# Shaping a minibinder against a chagasin-domain protein

A tryptophan, set beside a proline on a loop, is the most distinctive residue of this binding site. The target is the proteinase inhibitor I42 chagasin domain-containing protein from unclassified Theionarchaea, possibly just one domain of it, and the binder is a 77-residue minibinder.

Target sequence: MSKINVKTKKEFTISLDASPTTGYTWEARFDETMLQLKEKMFEPHSSAIGGGGIETFTFIPAREGETDIIMHYKRPWEEKVVEEKKFQIFITE

Starting binder: DVFSFGFFSKAMLKQMAKIIDREEKRYENSPNGEQISEIAENLREYIKAMYEKRVKKSAVSSFFIMFKLFMNLVKQQ

The predicted pose of the binder on its target:
């Protein structure tokens, strides 16, 4: 489990490998009273389509405390989660 | 952008499906035709799930990412 130390109102990012042309993408699950998801972006490794790349999630912490972000790698229209990553977020003033 | 507006309307989803079908057929015999067809099928499943409201609101940005990659591929043909 990854641990992230951040301050309230300061953006931070989580970046994960993905190949979204396969239909698989990361989906973030988190407490919306503690964190705001500002943006999800994709940057390809190369100009070759289907070669994969990096999905980057930008979060803004809303209040002090401890919370988790759970990342699921799945096709949004399917139930099966094929990969999971968990991040423990420690938010201070 | 589309992410700012939440879910696509049913009319917008139908238009996107028509664009996907047209581009798939246009390039069906190209060297990348099979790859284009595979991505088109994923996009159609995604559109179906959005039309039936079977995906999370947060999945709209991921659809836009996939649709943009599809359109970039077809533009390079």
């Amino acid at each position: 489990m990854s641990k992230i130390n951040v301050k309230t109102k300061k953006e931070f990012t989580i970046s994960l490998d993905a190949s979204p042309t396969t239909g698989y993408t990361w989906e973030a699950r988190f407490d919306e009273t503690m964190l705001q998801l500002k943006e999800k972006m994709f940057e390809p490794h190369s100009s070759a389509i289907g070669g994969g790349g990096i999905e980057t999630f930008t979060f803004i912490p809303a209040r002090e405390g401890e919370t988790d972000i759970i990342m699921h790698y799945k096709r949004p229209w399917e139930e099966k989660v094929v990969e999971e990553k968990k991040f423990q977020i420690f938010i201070t003033e | 952008d589309v992410f700012s507006f939440g879910f696509f309307s049913k009319a917008m989803l139908k238009q996107m499906a028509k664009i996907i079908d047209r581009e798939e057929k246009r390039y069906e015999n190209s060297p990348n035709g099979e790859q284009i067809s595979e991505i088109a099928e994923n996009l159609r499943e995604y559109i179906k799930a959005m039309y039936e409201k079977r995906v999370k609101k947060s999945a709209v940005s991921s659809f836009f990412i996939m649709f943009k990659l599809f359109m970039n591929l077809v533009k390079q043909q």

However plausible, all structures and binding effects here are computed, not measured. Each design swaps binder residues in the baseline, the best sequence up to that point.

## The Trp77 and Ile49 loops and the strand face

The first design swaps Glu45 to Ala in helix 2, where the glutamate rests against target Trp77. The predicted effect is neutral. Alanine still reaches the ring, so the carboxylate seems dispensable.

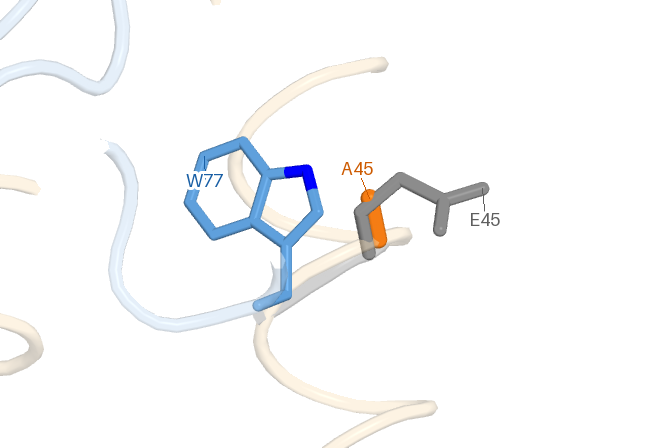
Glu45 to Ala beside target Trp77, with the old side chain gray, the new one orange and the target blue. In every panel, a dashed line is a polar contact in that particular model; the text counts only contacts that most of the models share.

Gln35 to Trp replaces a hydrogen bond to the backbone of target Ile49. This design scores level with the baseline. The indole lies against target Ile49 and Gly50, perhaps trading the bond for packing of similar worth.

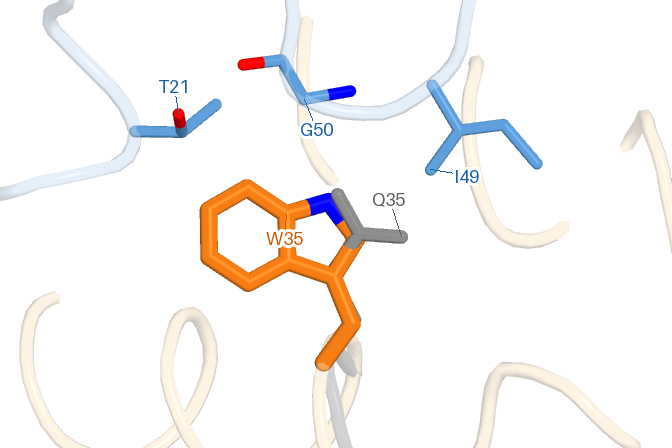
Gln35 to Trp with target Thr21, Ile49 and Gly50.

The next design combines Gln35 to Lys, Ser58 to Ala and Ile65 to Asn. Gln35 bonds to target Ile49, Ser58 has no stable partner, and Ile65 covers target Lys40 and Phe42. It ranks lower, and no reliable placement emerges. A polar amide may suit that nonpolar strand surface poorly, but the swaps cannot be separated.

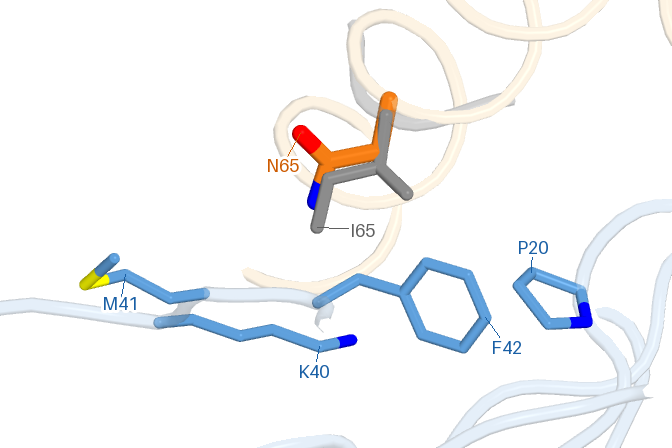
Ile65 to Asn, overlaid on the baseline pose, with target Pro20, Lys40, Met41 and Phe42.

## Around Arg29 and Pro76

Lys56 to Met changes a binder loop residue whose positive charge sits near that of target Arg29. The rank is essentially unchanged. Methionine contacts target Glu27 and Arg29, and removing the repulsion appears insufficient by itself.

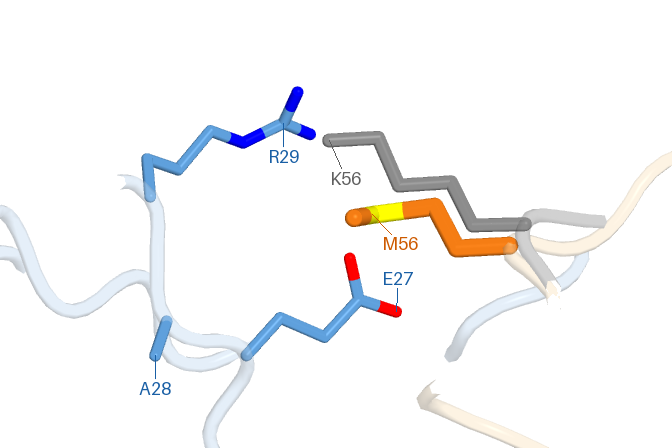
Lys56 to Met with target Glu27, Ala28 and Arg29.

Lys56 to His replaces the same lysine beside target Arg29. The design scores far above the baseline and replaces it. Histidine contacts target Glu27 and Arg29 and hydrogen-bonds to the arginine. Nearby, binder Lys57 gains a salt bridge to target Glu32 and binder Ser58 bonds to target Ala28 and Lys40, though binder Ile65 leaves Lys40. A compact, largely neutral ring that accepts hydrogen bonds may seat this loop better than methionine does.

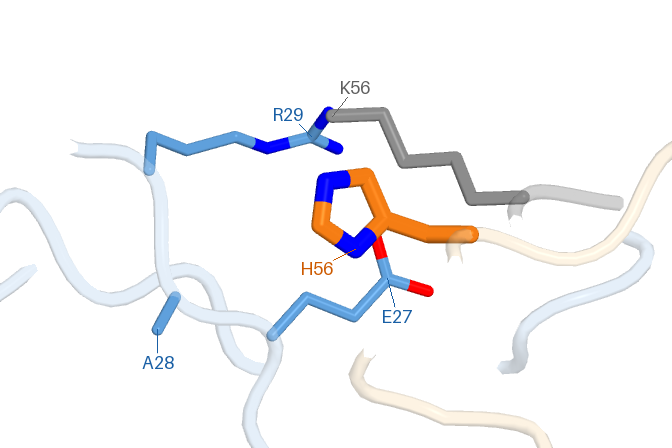
Lys56 to His with target Glu27, Ala28 and Arg29.

Tyr46 to Phe removes the hydroxyl from a ring lying against target Pro76 and Trp77. The score holds steady. Both contacts persist, suggesting that the hydroxyl adds little, while binder Arg54 gains a bond to the Trp77 backbone.

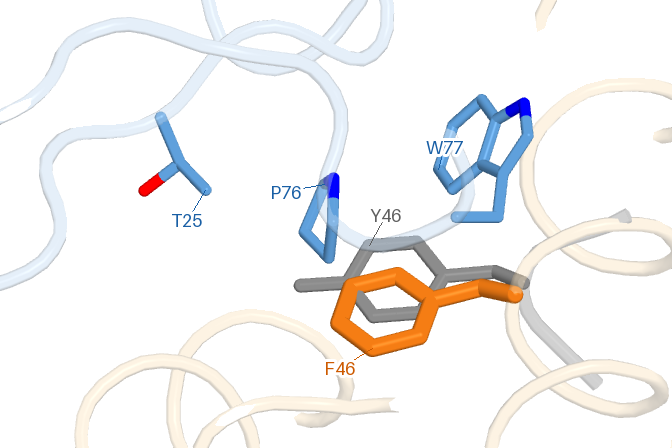
Tyr46 to Phe with target Thr25, Pro76 and Trp77.

His56 to Leu, Ser58 to Asn and Met66 to Asn come together. His56 bonds to target Arg29, Ser58 to target Ala28 and Lys40, and Met66 covers target Pro20, Thr21 and Gly23. The predicted effect is strongly negative. Leu56 retains only Glu27, Asn58 keeps the Ala28 bond, Asn66 touches Pro20 and bonds to the Thr21 backbone, and the salt bridge disappears. Losing the Arg29 contact and making position 66 polar could both contribute.

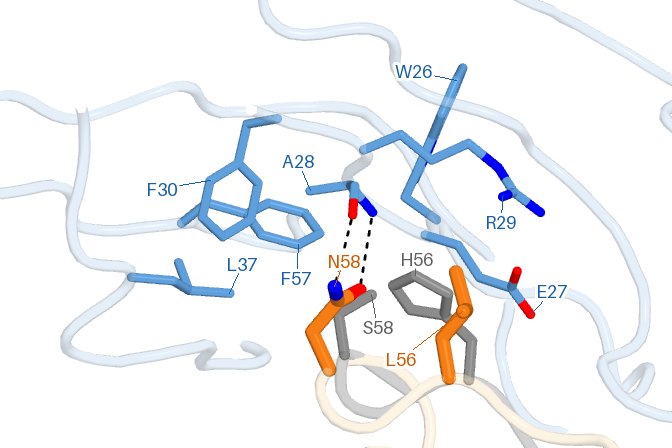
Ser58 to Asn and His56 to Leu near target Glu27, Ala28, Arg29 and Leu37.

Tyr46 to Met exchanges the ring on target Pro76 and Trp77 for a flexible chain. The design is superior by the score, and Met46 joins His56 in the baseline. Both contacts remain. Binder Arg54 bonds to the Trp77 backbone, and binder Ser61 and Ile65 reach target Lys40 and Pro20 respectively, while bonds to target Thr22 and Ala28 lapse. Flexibility may let the helices resettle, although these mixed changes give no clear explanation.

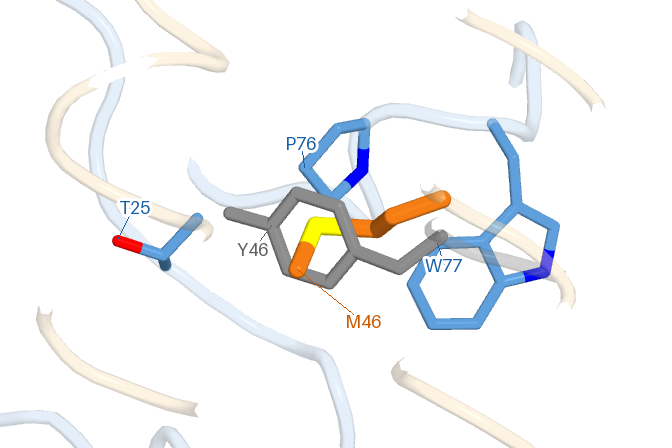
Tyr46 to Met with target Thr25, Pro76 and Trp77.

## Helix 2 and the connecting loop

Gln35 to Leu, Leu73 to Ile and Gln76 to Val all change residues facing target Ile49, which Gln76 only grazes. The design ranks alongside the baseline. Each replacement meets Ile49 much as before, suggesting a tolerant edge, and binder Arg54 loses its bond.

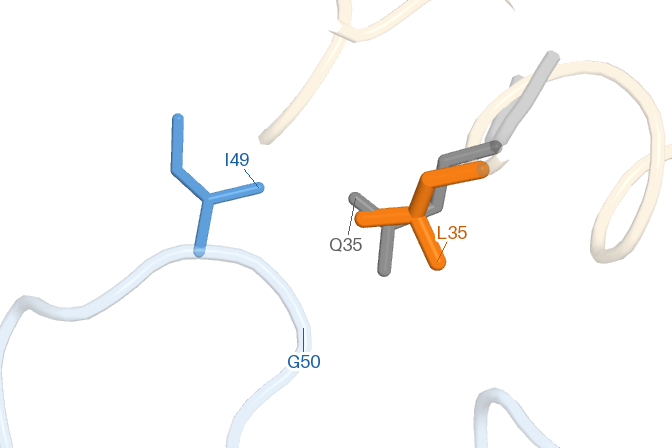
Gln35 to Leu with target Ile49 and Gly50.

Another design joins Asn42 to Gln, Val55 to Asp and Ser58 to Lys. Asn42 bonds to the backbone of target Thr21 and touches target Trp77, Val55 rests on target Pro76, and Ser58 skims target Glu27 and Arg29. It scores far below the baseline, and its binding mode is uncertain. An overlong amide, a charge against proline and a lysine near arginine are all possible causes.

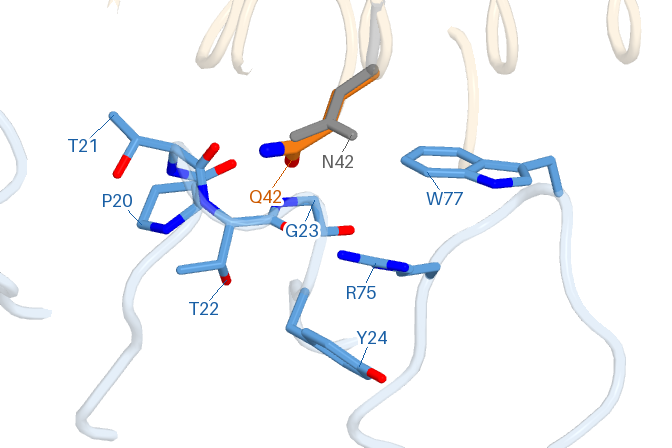
Asn42 to Gln, overlaid on the baseline pose, near target Thr21, Thr22 and Trp77.

Arg54 to His shortens the side chain that bonds to the backbone of target Trp77. The result is inferior by the score. Histidine only brushes target Pro76, so reach may matter. Yet the design containing Gln35 to Leu loses the same bond without penalty, so the bond alone is an incomplete explanation.

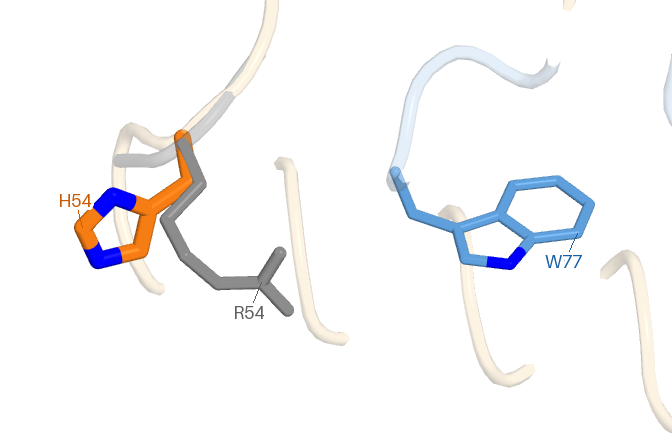
Arg54 to His beside target Trp77.

Glu45 to Met revisits the glutamate against target Trp77. The predicted effect is negligible. Methionine keeps the contact, as alanine does, which points to a permissive position.

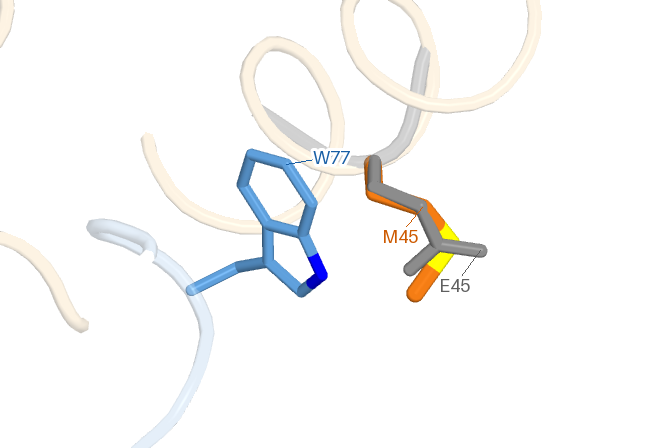
Glu45 to Met beside target Trp77.

## The Pro20 turn and the periphery

Ala49 to Trp, His56 to Gln and Leu69 to Phe span the interface. Ala49 touches target Trp77, His56 target Arg29, and Leu69 target Pro20, Thr21 and Phe42. This design ranks much lower, and the binder shifts. Trp49 engages target Pro76 and Trp77, Gln56 has no lasting partner, Phe69 trades Pro20 and Phe42 for target Gly51, and the salt bridge breaks. The larger rings may displace the helices, though losing histidine could matter as much.

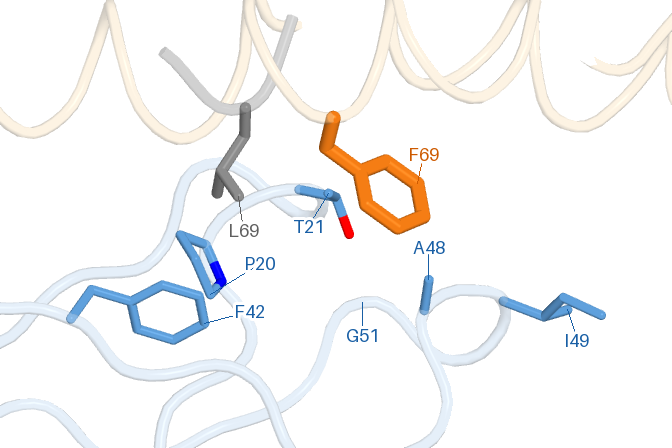
Leu69 to Phe near target Pro20, Thr21, Phe42 and Gly51.

Met46 to Phe, Met66 to Ile and Leu73 to Ile also act at separate sites. Met46 lies on target Pro76 and Trp77, Met66 on target Pro20 and Gly23, and Leu73 on target Ile49. The predicted effect is positive, and all three swaps enter the baseline. Those contacts persist and Ile66 adds target Thr25. Binder Asn32 reaches Ile49, binder Asn42 regains its bond to target Thr22, and the Arg54 bond lapses. Branched isoleucine may fit the turn more closely, but no swap can be credited alone.

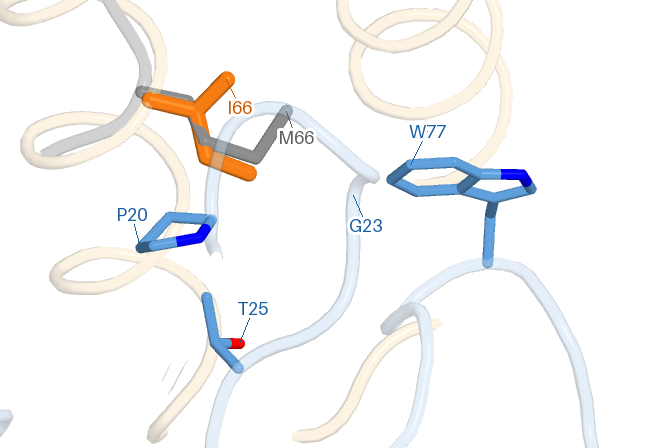
Met66 to Ile with target Pro20, Gly23, Thr25 and Trp77.

Val2 to Phe enlarges a residue that scarcely reaches target Glu39. The design roughly ties with the baseline. Phenylalanine finds no consistent contact, probably because it lies outside the interface.

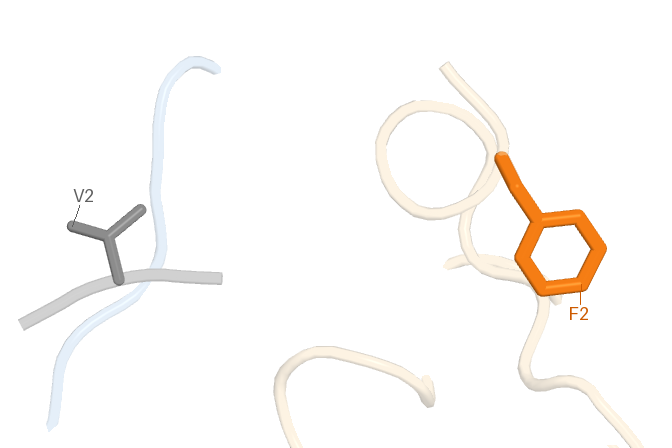
Val2 to Phe, with the old binder overlaid on the new pose and no target residue near enough to draw.

Val2 to Ala accompanies Lys57 to Asn and Ile66 to Leu. Val2 grazes target Glu39, Lys57 pairs with target Glu32, and Ile66 covers target Pro20, Gly23 and Thr25. The ranking stays about the same. Ala2 and Asn57 lack stable partners and Leu66 makes only glancing contact, while binder Asn42 and Ile65 gain target Gly23 and Met41 respectively. The contacts do not clearly explain this tolerance, but neither the salt bridge nor isoleucine at 66 appears essential.

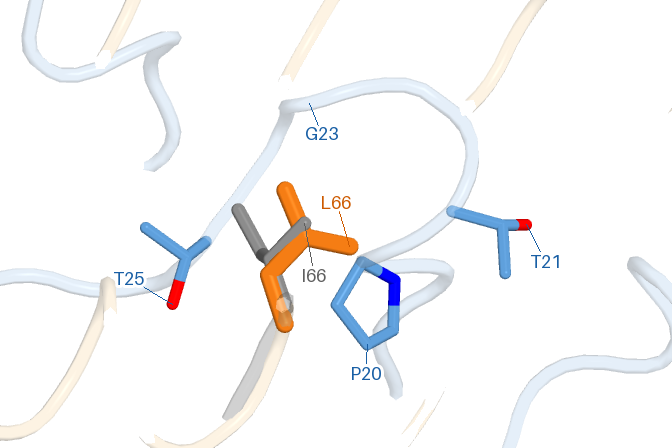
Ile66 to Leu with target Pro20, Thr21, Gly23 and Thr25.

## The whole interface

The best design carries Tyr46 to Phe, Lys56 to His, Met66 to Ile and Leu73 to Ile. It scores far above the start, with a confidently predicted interface.

Final binder: DVFSFGFFSKAMLKQMAKIIDREEKRYENSPNGEQISEIAENLREFIKAMYEKRVHKSAVSSFFIIFKLFMNIVKQQ

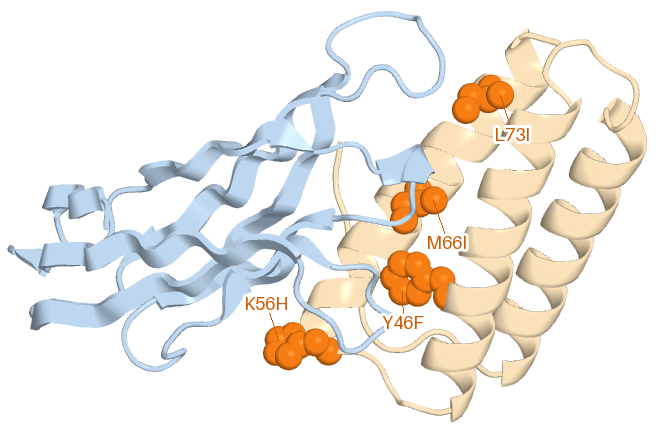
The final complex, with the target pale blue, the binder pale orange and side chains that differ from the start as orange spheres.

The predictions most clearly favor histidine at binder position 56, facing target Arg29. Around target Pro76 and Trp77, they favor methionine or phenylalanine at 46, depending on context, and the best design retains Asn42, Ala49, Arg54 and Val55. On helix 3, they favor aliphatic residues at 65, 66 and 69 over the target's Pro20 turn and Phe42, with leucine or isoleucine at 73 against target Ile49. Binder positions 2, 35 and 45 tolerate varied side chains.

The predictions disfavor histidine at 54. With less certainty, because these swaps occur only in combinations, they also argue against polar residues at 65 and 66, large rings at 49 and 69, a longer amide at 42, and added charges at 55 and 58.